# Eighteen positions of contact: a nanobody against the phage regulator AlpA## The starting design and how it sat

The target was the phage transcriptional regulator AlpA from Burkholderiaceae, a small protein that may be shown here as a single domain. The binder was a nanobody, and both chains are numbered sequentially from their first residue. Every structure and every verdict on binding below was computed from modelled complexes; nothing was measured.

Target, AlpA: MANKSTPTEARLVLPQDGVSRFTQIAAFLPFSRETWRKLVRDGKAPQPIRIGDRCTVWKNADIHAWLASPNTYQVN

Starting nanobody: QVKLEESGGGLVQAGGSLRLSCAASERPENIIYMAWFRQAPGAEREFVAVIFILFGTTYYADSVKGRFTISRDNAKVTVYLQMNNLKREDTAVYFCAVLRIVRGGSDLVLELYWGQGTQVTVSS

Eighteen binder residues made clear contact in the starting model, and they fell into two groups. The first was greasy and aromatic. Binder Tyr33 in CDR1, Phe37 and Phe47 in the framework and Val50 in CDR2 gathered around the target's Pro30, with Phe47 and Tyr59 also reaching Phe31. Ile32 lay against Leu67, Phe52 against Trp66 and Pro70, Phe55 against Ser69, and Thr57 hydrogen-bonded to Asn71.

The second group was CDR3, which ran alongside a target strand. Binder Leu108, Leu110 and Leu112 paired backbone to backbone with target Leu14, Leu12 and Ala10, and Trp114 did the same with Thr8. Between them, Asp107 rested on Val13 and Pro15, Val109 on Arg11 and Val13, and Glu111 formed a salt bridge with Arg11. Leu99 and Leu110 touched Phe28, and Tyr113 hydrogen-bonded to Glu9.

Each mutant was built on the best design so far, the incumbent, and judged against it.

## Tyr33Gly and Glu111Gln

The first mutant changed CDR1 and CDR3 together, and its predicted binding was far weaker. The incumbent stayed. Tyr33 had packed on target Pro30, and Glu111 had held Arg11 through opposite charge. The model no longer placed either new residue reliably. Gln111 is neutral, so the loss of that charge pairing probably hurt, though the missing Tyr33 ring could have mattered as much.

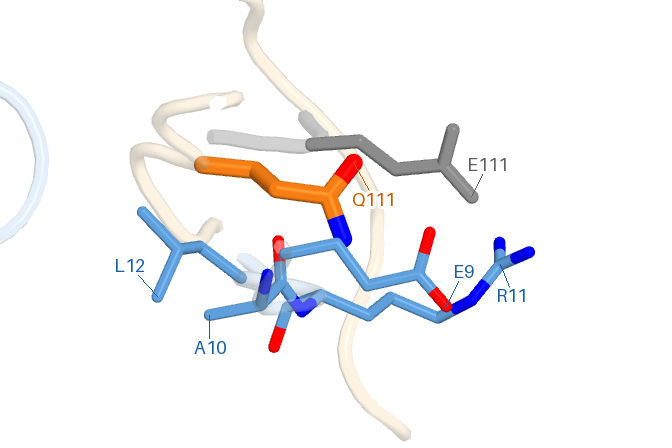
Close-up of Glu111Gln laid onto the earlier design's pose, with the old side chain gray, the new one orange, and target Glu9, Ala10, Arg11 and Leu12 blue. Each close-up shows one of several predicted models, with close polar atoms joined by dashes; the discussion ignores those that don't recur across predictions.

## Ile32Asp and Phe52Val

Next came one mutation in CDR1 and one in CDR2. This mutant ranked far lower, and the incumbent was kept. Ile32 had sat on target Leu67, while Phe52 had covered Trp66 and Pro70; neither replacement settled into a dependable position. A likely reason is that Asp32 brought a negative charge to a greasy surface. The smaller Val52 may have added to the damage.

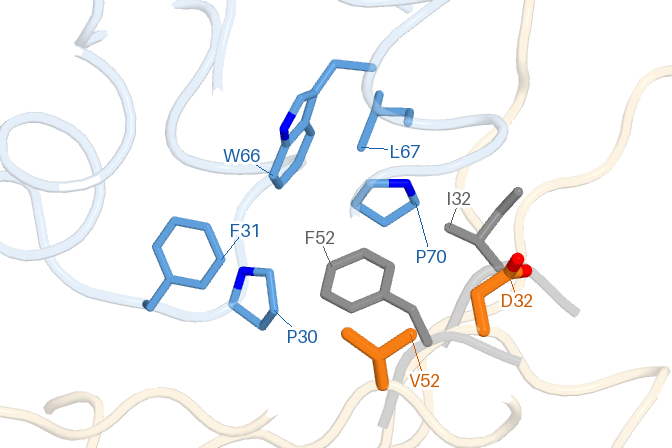
Close-up of Phe52Val and Ile32Asp, with target Pro30, Phe31, Trp66, Leu67 and Pro70.

## Tyr33Met and Leu112Phe

Here CDR1 kept a greasy side chain but lost its ring, and CDR3 gained one. The mutant was computed to be highly unfavorable, so nothing was carried forward. Tyr33 had packed on target Pro30, and Leu112 had paired through its backbone with Ala10. The model was unsure of both new residues. Phe112 is bulkier than leucine and may have disturbed the strand pairing.

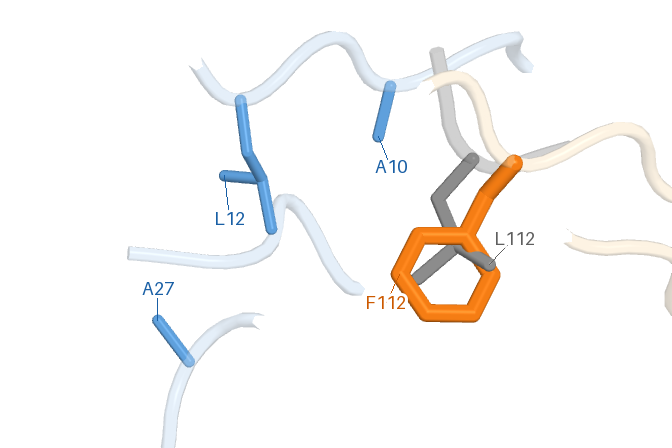
Close-up of Leu112Phe, with target Ala10, Leu12 and Ala27.

## Tyr33Phe and Leu110His

Tyr33Phe removed only a hydroxyl, while Leu110His put a polar ring into CDR3. Predicted binding was weaker, and the incumbent held its place. Leu110 had paired with target Leu12 and packed on Phe28; His110, like Phe33, had no trustworthy placement. Histidine's polarity probably suited that greasy neighborhood poorly, but the pair was never separated.

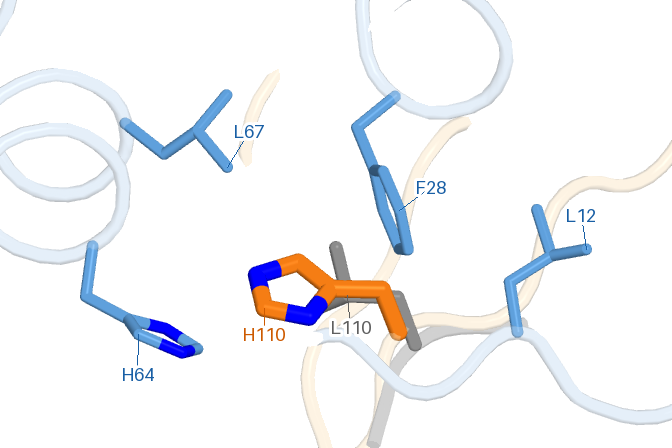
Close-up of Leu110His, with target Leu12, Phe28, His64 and Leu67.

## Phe52Tyr and Leu54Tyr

This mutant placed two tyrosines in CDR2, and it ranked lower than the incumbent, which remained unchanged. Phe52 had lain on target Trp66 and Pro70, whereas Leu54 had only grazed Ala68. Neither tyrosine could be located with confidence. The added bulk at position 54 may have been hard to fit, but the contacts don't settle the matter.

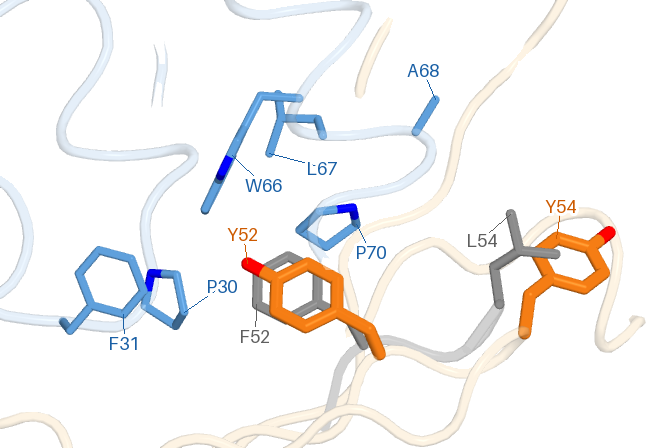
Close-up of Phe52Tyr and Leu54Tyr, with target Pro30, Phe31, Trp66, Leu67, Ala68 and Pro70.

## Tyr59Ile and Leu108Trp

One mutation took an aromatic ring out of CDR2; the other put a large one into CDR3. The result was computed to be unfavorable, and both were dropped. Tyr59 had packed on target Phe31 and Leu39. Leu108 had paired with Leu14 and also touched His64. The model lost its grip on both positions, perhaps because tryptophan was too large for the space leucine had filled.

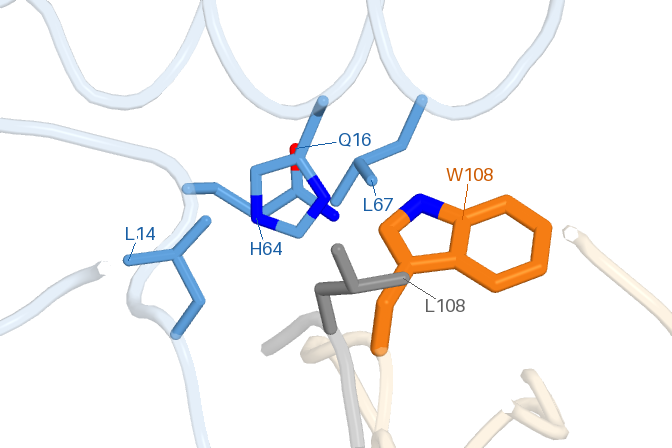
Close-up of Leu108Trp, with target Leu14, Gln16, His64 and Leu67.

## Leu54Gly and Asp107Asn

With a side chain removed in CDR2 and a charge removed in CDR3, predicted binding was about the same. The incumbent stayed as it was. Gly54 made no lasting contact, but Leu54 had offered little more than a brush with target Ala68. Asn107 still packed on Val13 and Pro15, as Asp107 had. Asparagine is close to aspartate in size, which probably helped it keep those contacts.

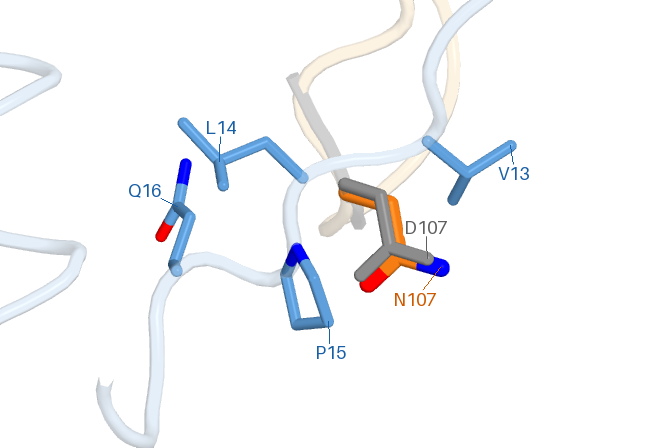
Close-up of Asp107Asn, with target Val13, Leu14, Pro15 and Gln16.

## Asp107Gly and Leu110Ile

Both of these mutations were in CDR3, and the mutant ranked lower, leaving the incumbent in place. Asp107 had touched target Val13 and Pro15; Leu110 had paired with Leu12 and covered Phe28. Neither new residue was modelled securely. Glycine has no side chain to replace aspartate's contacts, a plausible cause, while isoleucine is so similar to leucine that its share is hard to judge.

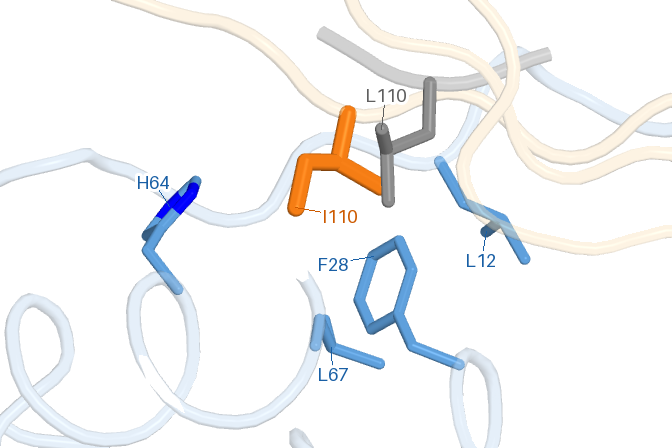
Close-up of Leu110Ile, with target Leu12, Phe28, His64 and Leu67.

## Thr57Gly and Tyr113Leu

This pair trimmed CDR2 and replaced a tyrosine late in CDR3. Predicted binding was essentially level, so the incumbent was retained. Thr57's hydrogen bond to target Asn71 gave way to a faint touch, and Leu113 lost Tyr113's contacts with Glu9. In return, binder Tyr33 reached Phe28 and Val102 packed on Arg11, although binder Arg100 also came near Arg11, where like charges repel. These gains and losses may simply have offset one another.

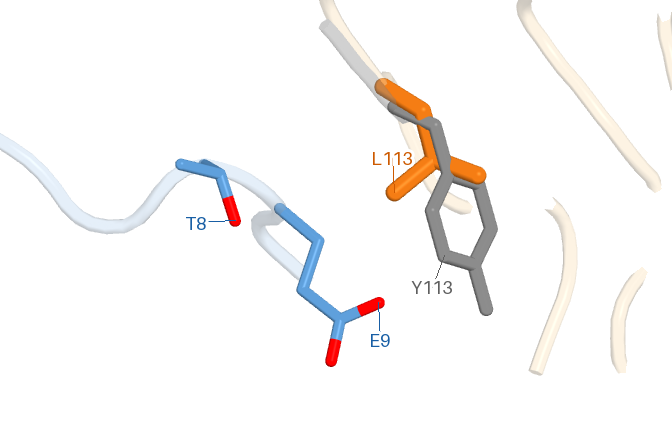
Close-up of Tyr113Leu, with target Thr8 and Glu9.

## Phe55Leu and Leu110Phe

Here a ring left CDR2 and another entered CDR3. The mutant ranked about equal to the incumbent and did not replace it. Leu55 still packed on target Ser69. Phe110 kept the backbone pairing with Leu12 and the contact with Phe28, then added His64 and Leu67, as its larger size might allow. Against that, binder Leu108 lost its packing on Leu14.

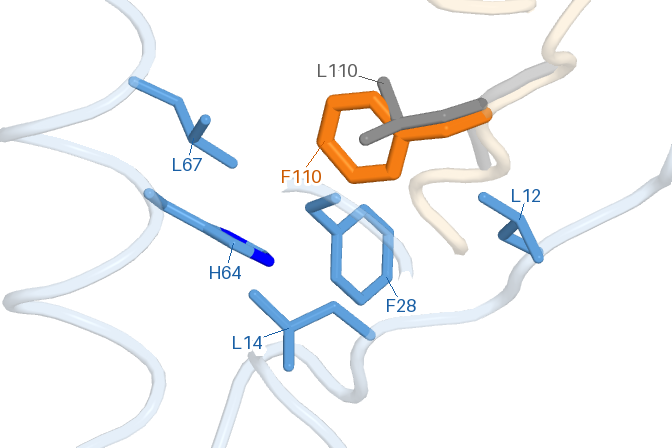
Close-up of Leu110Phe, with target Leu12, Leu14, Phe28, His64 and Leu67.

## Leu110Ala and Tyr113Ile

Two CDR3 side chains changed, and predicted binding was stronger. This mutant became the incumbent, with both mutations carried forward. Ala110 kept the pairing with target Leu12 and the contact with Phe28, while Ile113 lost Tyr113's hold on Glu9. Nearby, Val102 gained Arg11, Ser106 gained Gln16, and Leu108 moved its packing from Leu14 to Phe28. Glu111 no longer packed on Arg11, and Leu112 lost its pairing with Ala10. With contacts both won and lost, they don't explain the improvement.

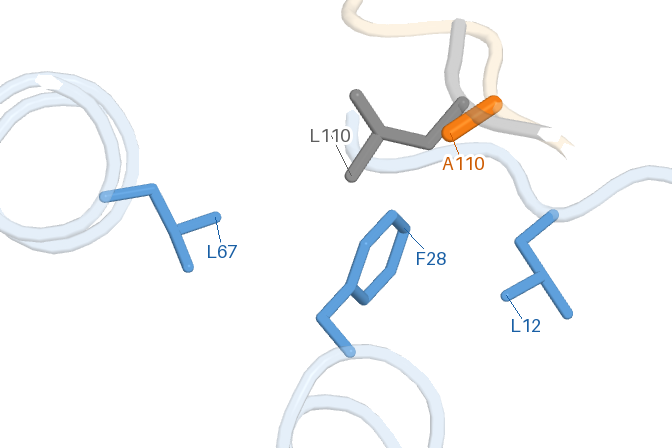
Close-up of Leu110Ala, with target Leu12, Phe28 and Leu67.

## Ile32Leu and Phe55Gly

A subtle swap in CDR1 was joined by the loss of a whole ring in CDR2. The mutant ranked higher, and both mutations entered the incumbent. Leu32 only skimmed target Leu67 and Ala68, a lighter contact than Ile32 had made. Gly55 gave up Phe55's packing on Ser69, but its backbone now hydrogen-bonded to Asn71. Having no side chain may have let the loop come close enough, although Ile32Leu was not tested apart.

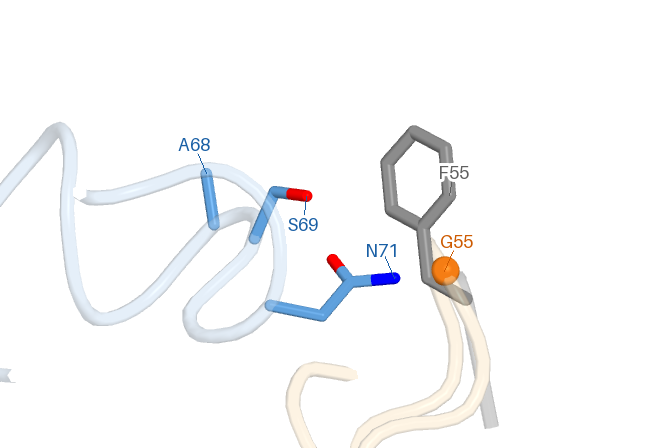
Close-up of Phe55Gly, with target Ala68, Ser69 and Asn71.

## Gly55Thr and Asp107Phe

These mutations put a side chain back at position 55 and a large ring at 107. Predicted binding was far weaker, and the incumbent stood. Thr55 lost the backbone hydrogen bond to target Asn71 and merely grazed Ala68, Ser69 and Pro70. Phe107 packed on Val13 and Pro15 but lost Asp107's side-chain hydrogen bond to the backbone of Gln16, which phenylalanine cannot make. The side-chain bonds from Tyr33 to Phe28 and from Thr57 to Asn71 also vanished, outweighing a new backbone pairing between Ser106 and Gln16.

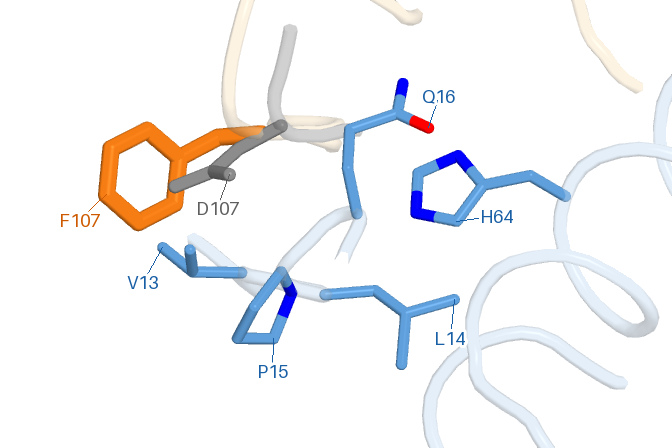
Close-up of Asp107Phe, with target Val13, Leu14, Pro15, Gln16 and His64.

## Tyr33Arg and Tyr59Phe

Tyr33Arg brought a positive charge to CDR1, and Tyr59Phe removed a hydroxyl from CDR2. The mutant was computed to be highly unfavorable, so the incumbent was unchanged. Tyr33 had packed on target Phe28 and Pro30 and bonded to Phe28's backbone. Arg33 bonded instead to the backbones of Ala26 and Leu29, and the whole binder shifted. Phe59 moved from Phe31 and Leu39 to Ser32, while Phe37 and Phe47 left Pro30. Arginine's charge and length probably fitted this greasy patch badly.

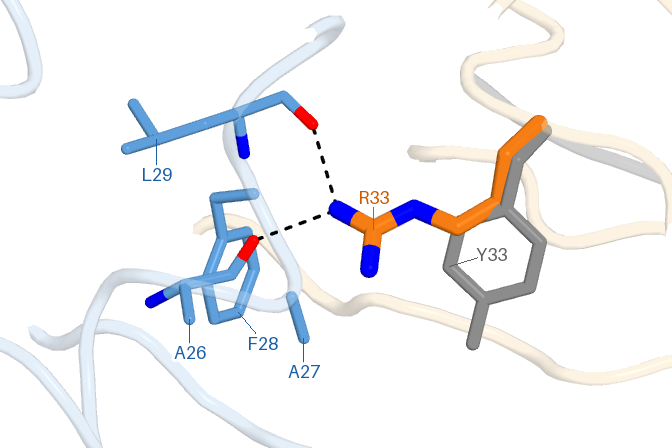
Close-up of Tyr33Arg, with the old binder laid onto the new pose and target Ala26, Ala27, Phe28 and Leu29 drawn.

## Leu32Glu and Gly55Lys

This mutant introduced opposite charges in CDR1 and CDR2. It ranked far lower, and neither mutation was kept. Leu32 had lightly touched target Leu67 and Ala68, and Gly55 had bonded through its backbone to Asn71. No reliable position emerged for either replacement. Lysine's long side chain may have blocked the close approach glycine allowed, while Glu32 put a charge beside greasy residues.

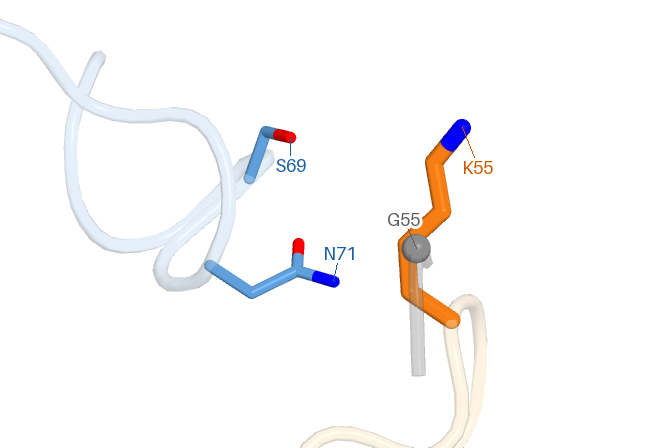
Close-up of Gly55Lys, with target Ser69 and Asn71.

## Leu54Arg and Ile113Leu

One mutation put a charge in CDR2; the other reshaped a greasy side chain in CDR3. Predicted binding was stronger, and both became part of the incumbent. Arg54 made only slight contact with target Ala68 and Ser69, where Leu54 had packed on Ser69. Leu113 packed on Glu9, which Ile113 had not reached, but Ala110 lost Phe28. The new Glu9 contact may have helped, though the pair was not split.

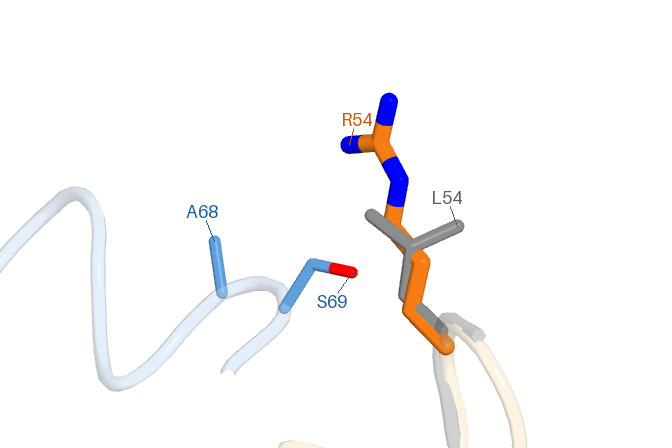
Close-up of Leu54Arg, with target Ala68 and Ser69.

## Arg54Gly and Ile101Arg

Now the arginine at 54 gave way to glycine, and another arginine appeared in CDR3. The mutant was computed to be more favorable than the incumbent and took its place. Gly54's backbone hydrogen-bonded to target Ser69, replacing Arg54's slight touch; the absence of a side chain may have permitted this. Position 101 had no steady target contact before or after, so the contacts cannot show what Arg101 contributed.

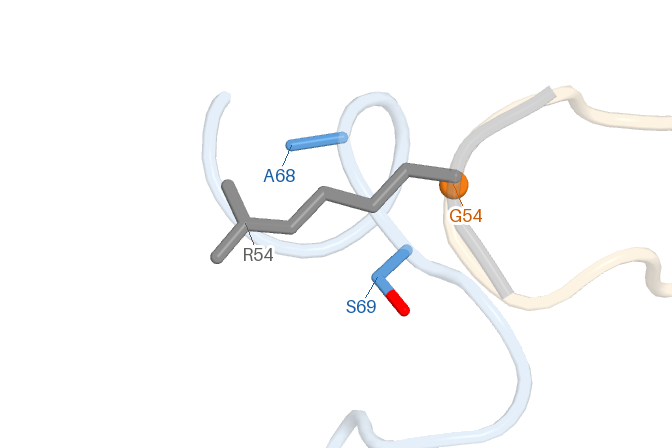
Close-up of Arg54Gly, with target Ala68 and Ser69.

## Tyr33Lys and Ser106Thr

This mutant paired a charged residue in CDR1 with a small enlargement in CDR3. Predicted binding was far weaker, and the incumbent remained. Tyr33 had packed on target Phe28 and Pro30 and bonded to Phe28's backbone; Ser106 had packed on Gln16. Neither replacement had a convincing placement. Lysine has no ring and carries a charge, a probable handicap on this greasy patch.

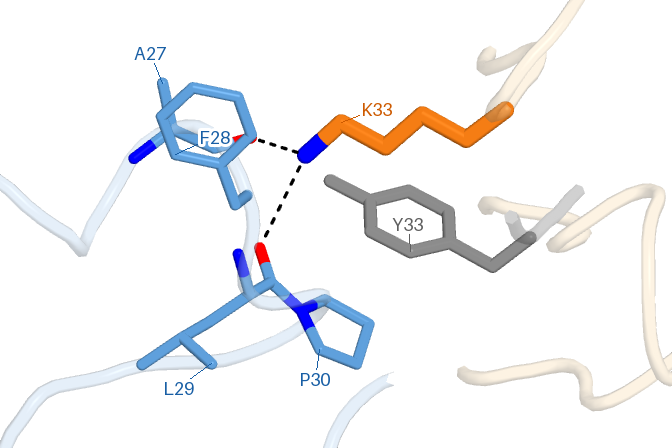
Close-up of Tyr33Lys, with target Ala27, Phe28, Leu29 and Pro30.

## The design that remained

The overall best was the mutant that brought in Arg54Gly and Ile101Arg. Relative to the start it carried Ile32Leu, Leu54Gly, Phe55Gly, Ile101Arg, Leu110Ala and Tyr113Leu, and its predicted binding was far stronger.

Final nanobody: QVKLEESGGGLVQAGGSLRLSCAASERPENILYMAWFRQAPGAEREFVAVIFIGGGTTYYADSVKGRFTISRDNAKVTVYLQMNNLKREDTAVYFCAVLRRVRGGSDLVAELLWGQGTQVTVSS

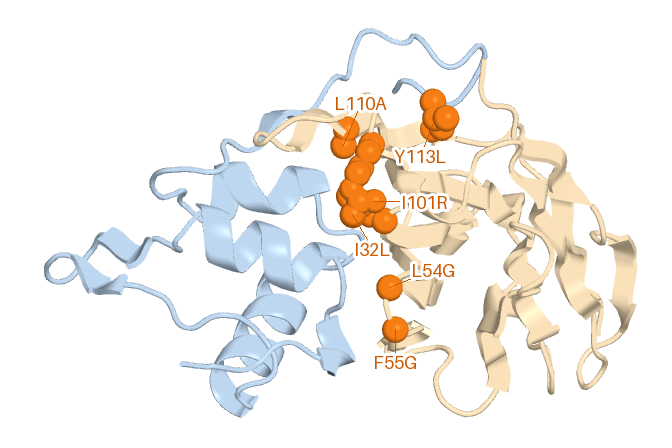
The whole final complex, with the target pale blue, the binder pale orange, and the side chains that differ from the start shown as orange spheres.

## What this target wants from a binder

The predictions favored an aromatic, greasy patch around target Pro30 and Phe31, built from binder Tyr33, Phe37, Phe47, Val50 and Tyr59, with Phe52 on Trp66 and Pro70. Tyr33 looked the least replaceable: glycine, methionine, phenylalanine, arginine and lysine all appeared in weaker mutants, though always with a partner mutation. The changes tried at Phe52 and Tyr59 fared no better, with the same caveat.

At positions 54 and 55, the best design used glycines whose backbones bonded to target Ser69 and Asn71. Threonine and lysine at 55 both came with large predicted losses. Thr57 still held Asn71 in the final model, although Thr57Gly had been tolerated alongside Tyr113Leu.

In CDR3, backbone pairing with target Leu12 and Leu14 lasted to the end. Position 110 accepted alanine in the best design and phenylalanine without clear loss, while histidine and isoleucine appeared in weaker mutants. Position 107 favored aspartate, which reached Pro15 and the backbone of Gln16. Asparagine held level there in the starting background; glycine and phenylalanine accompanied losses. Leucine served at 113, beside Glu9.

The predictions advise against acidic residues at position 32, positive charge at position 33, and side chains that crowd position 55. Because mutations arrived in pairs, each of these lessons is a lead to test one change at a time.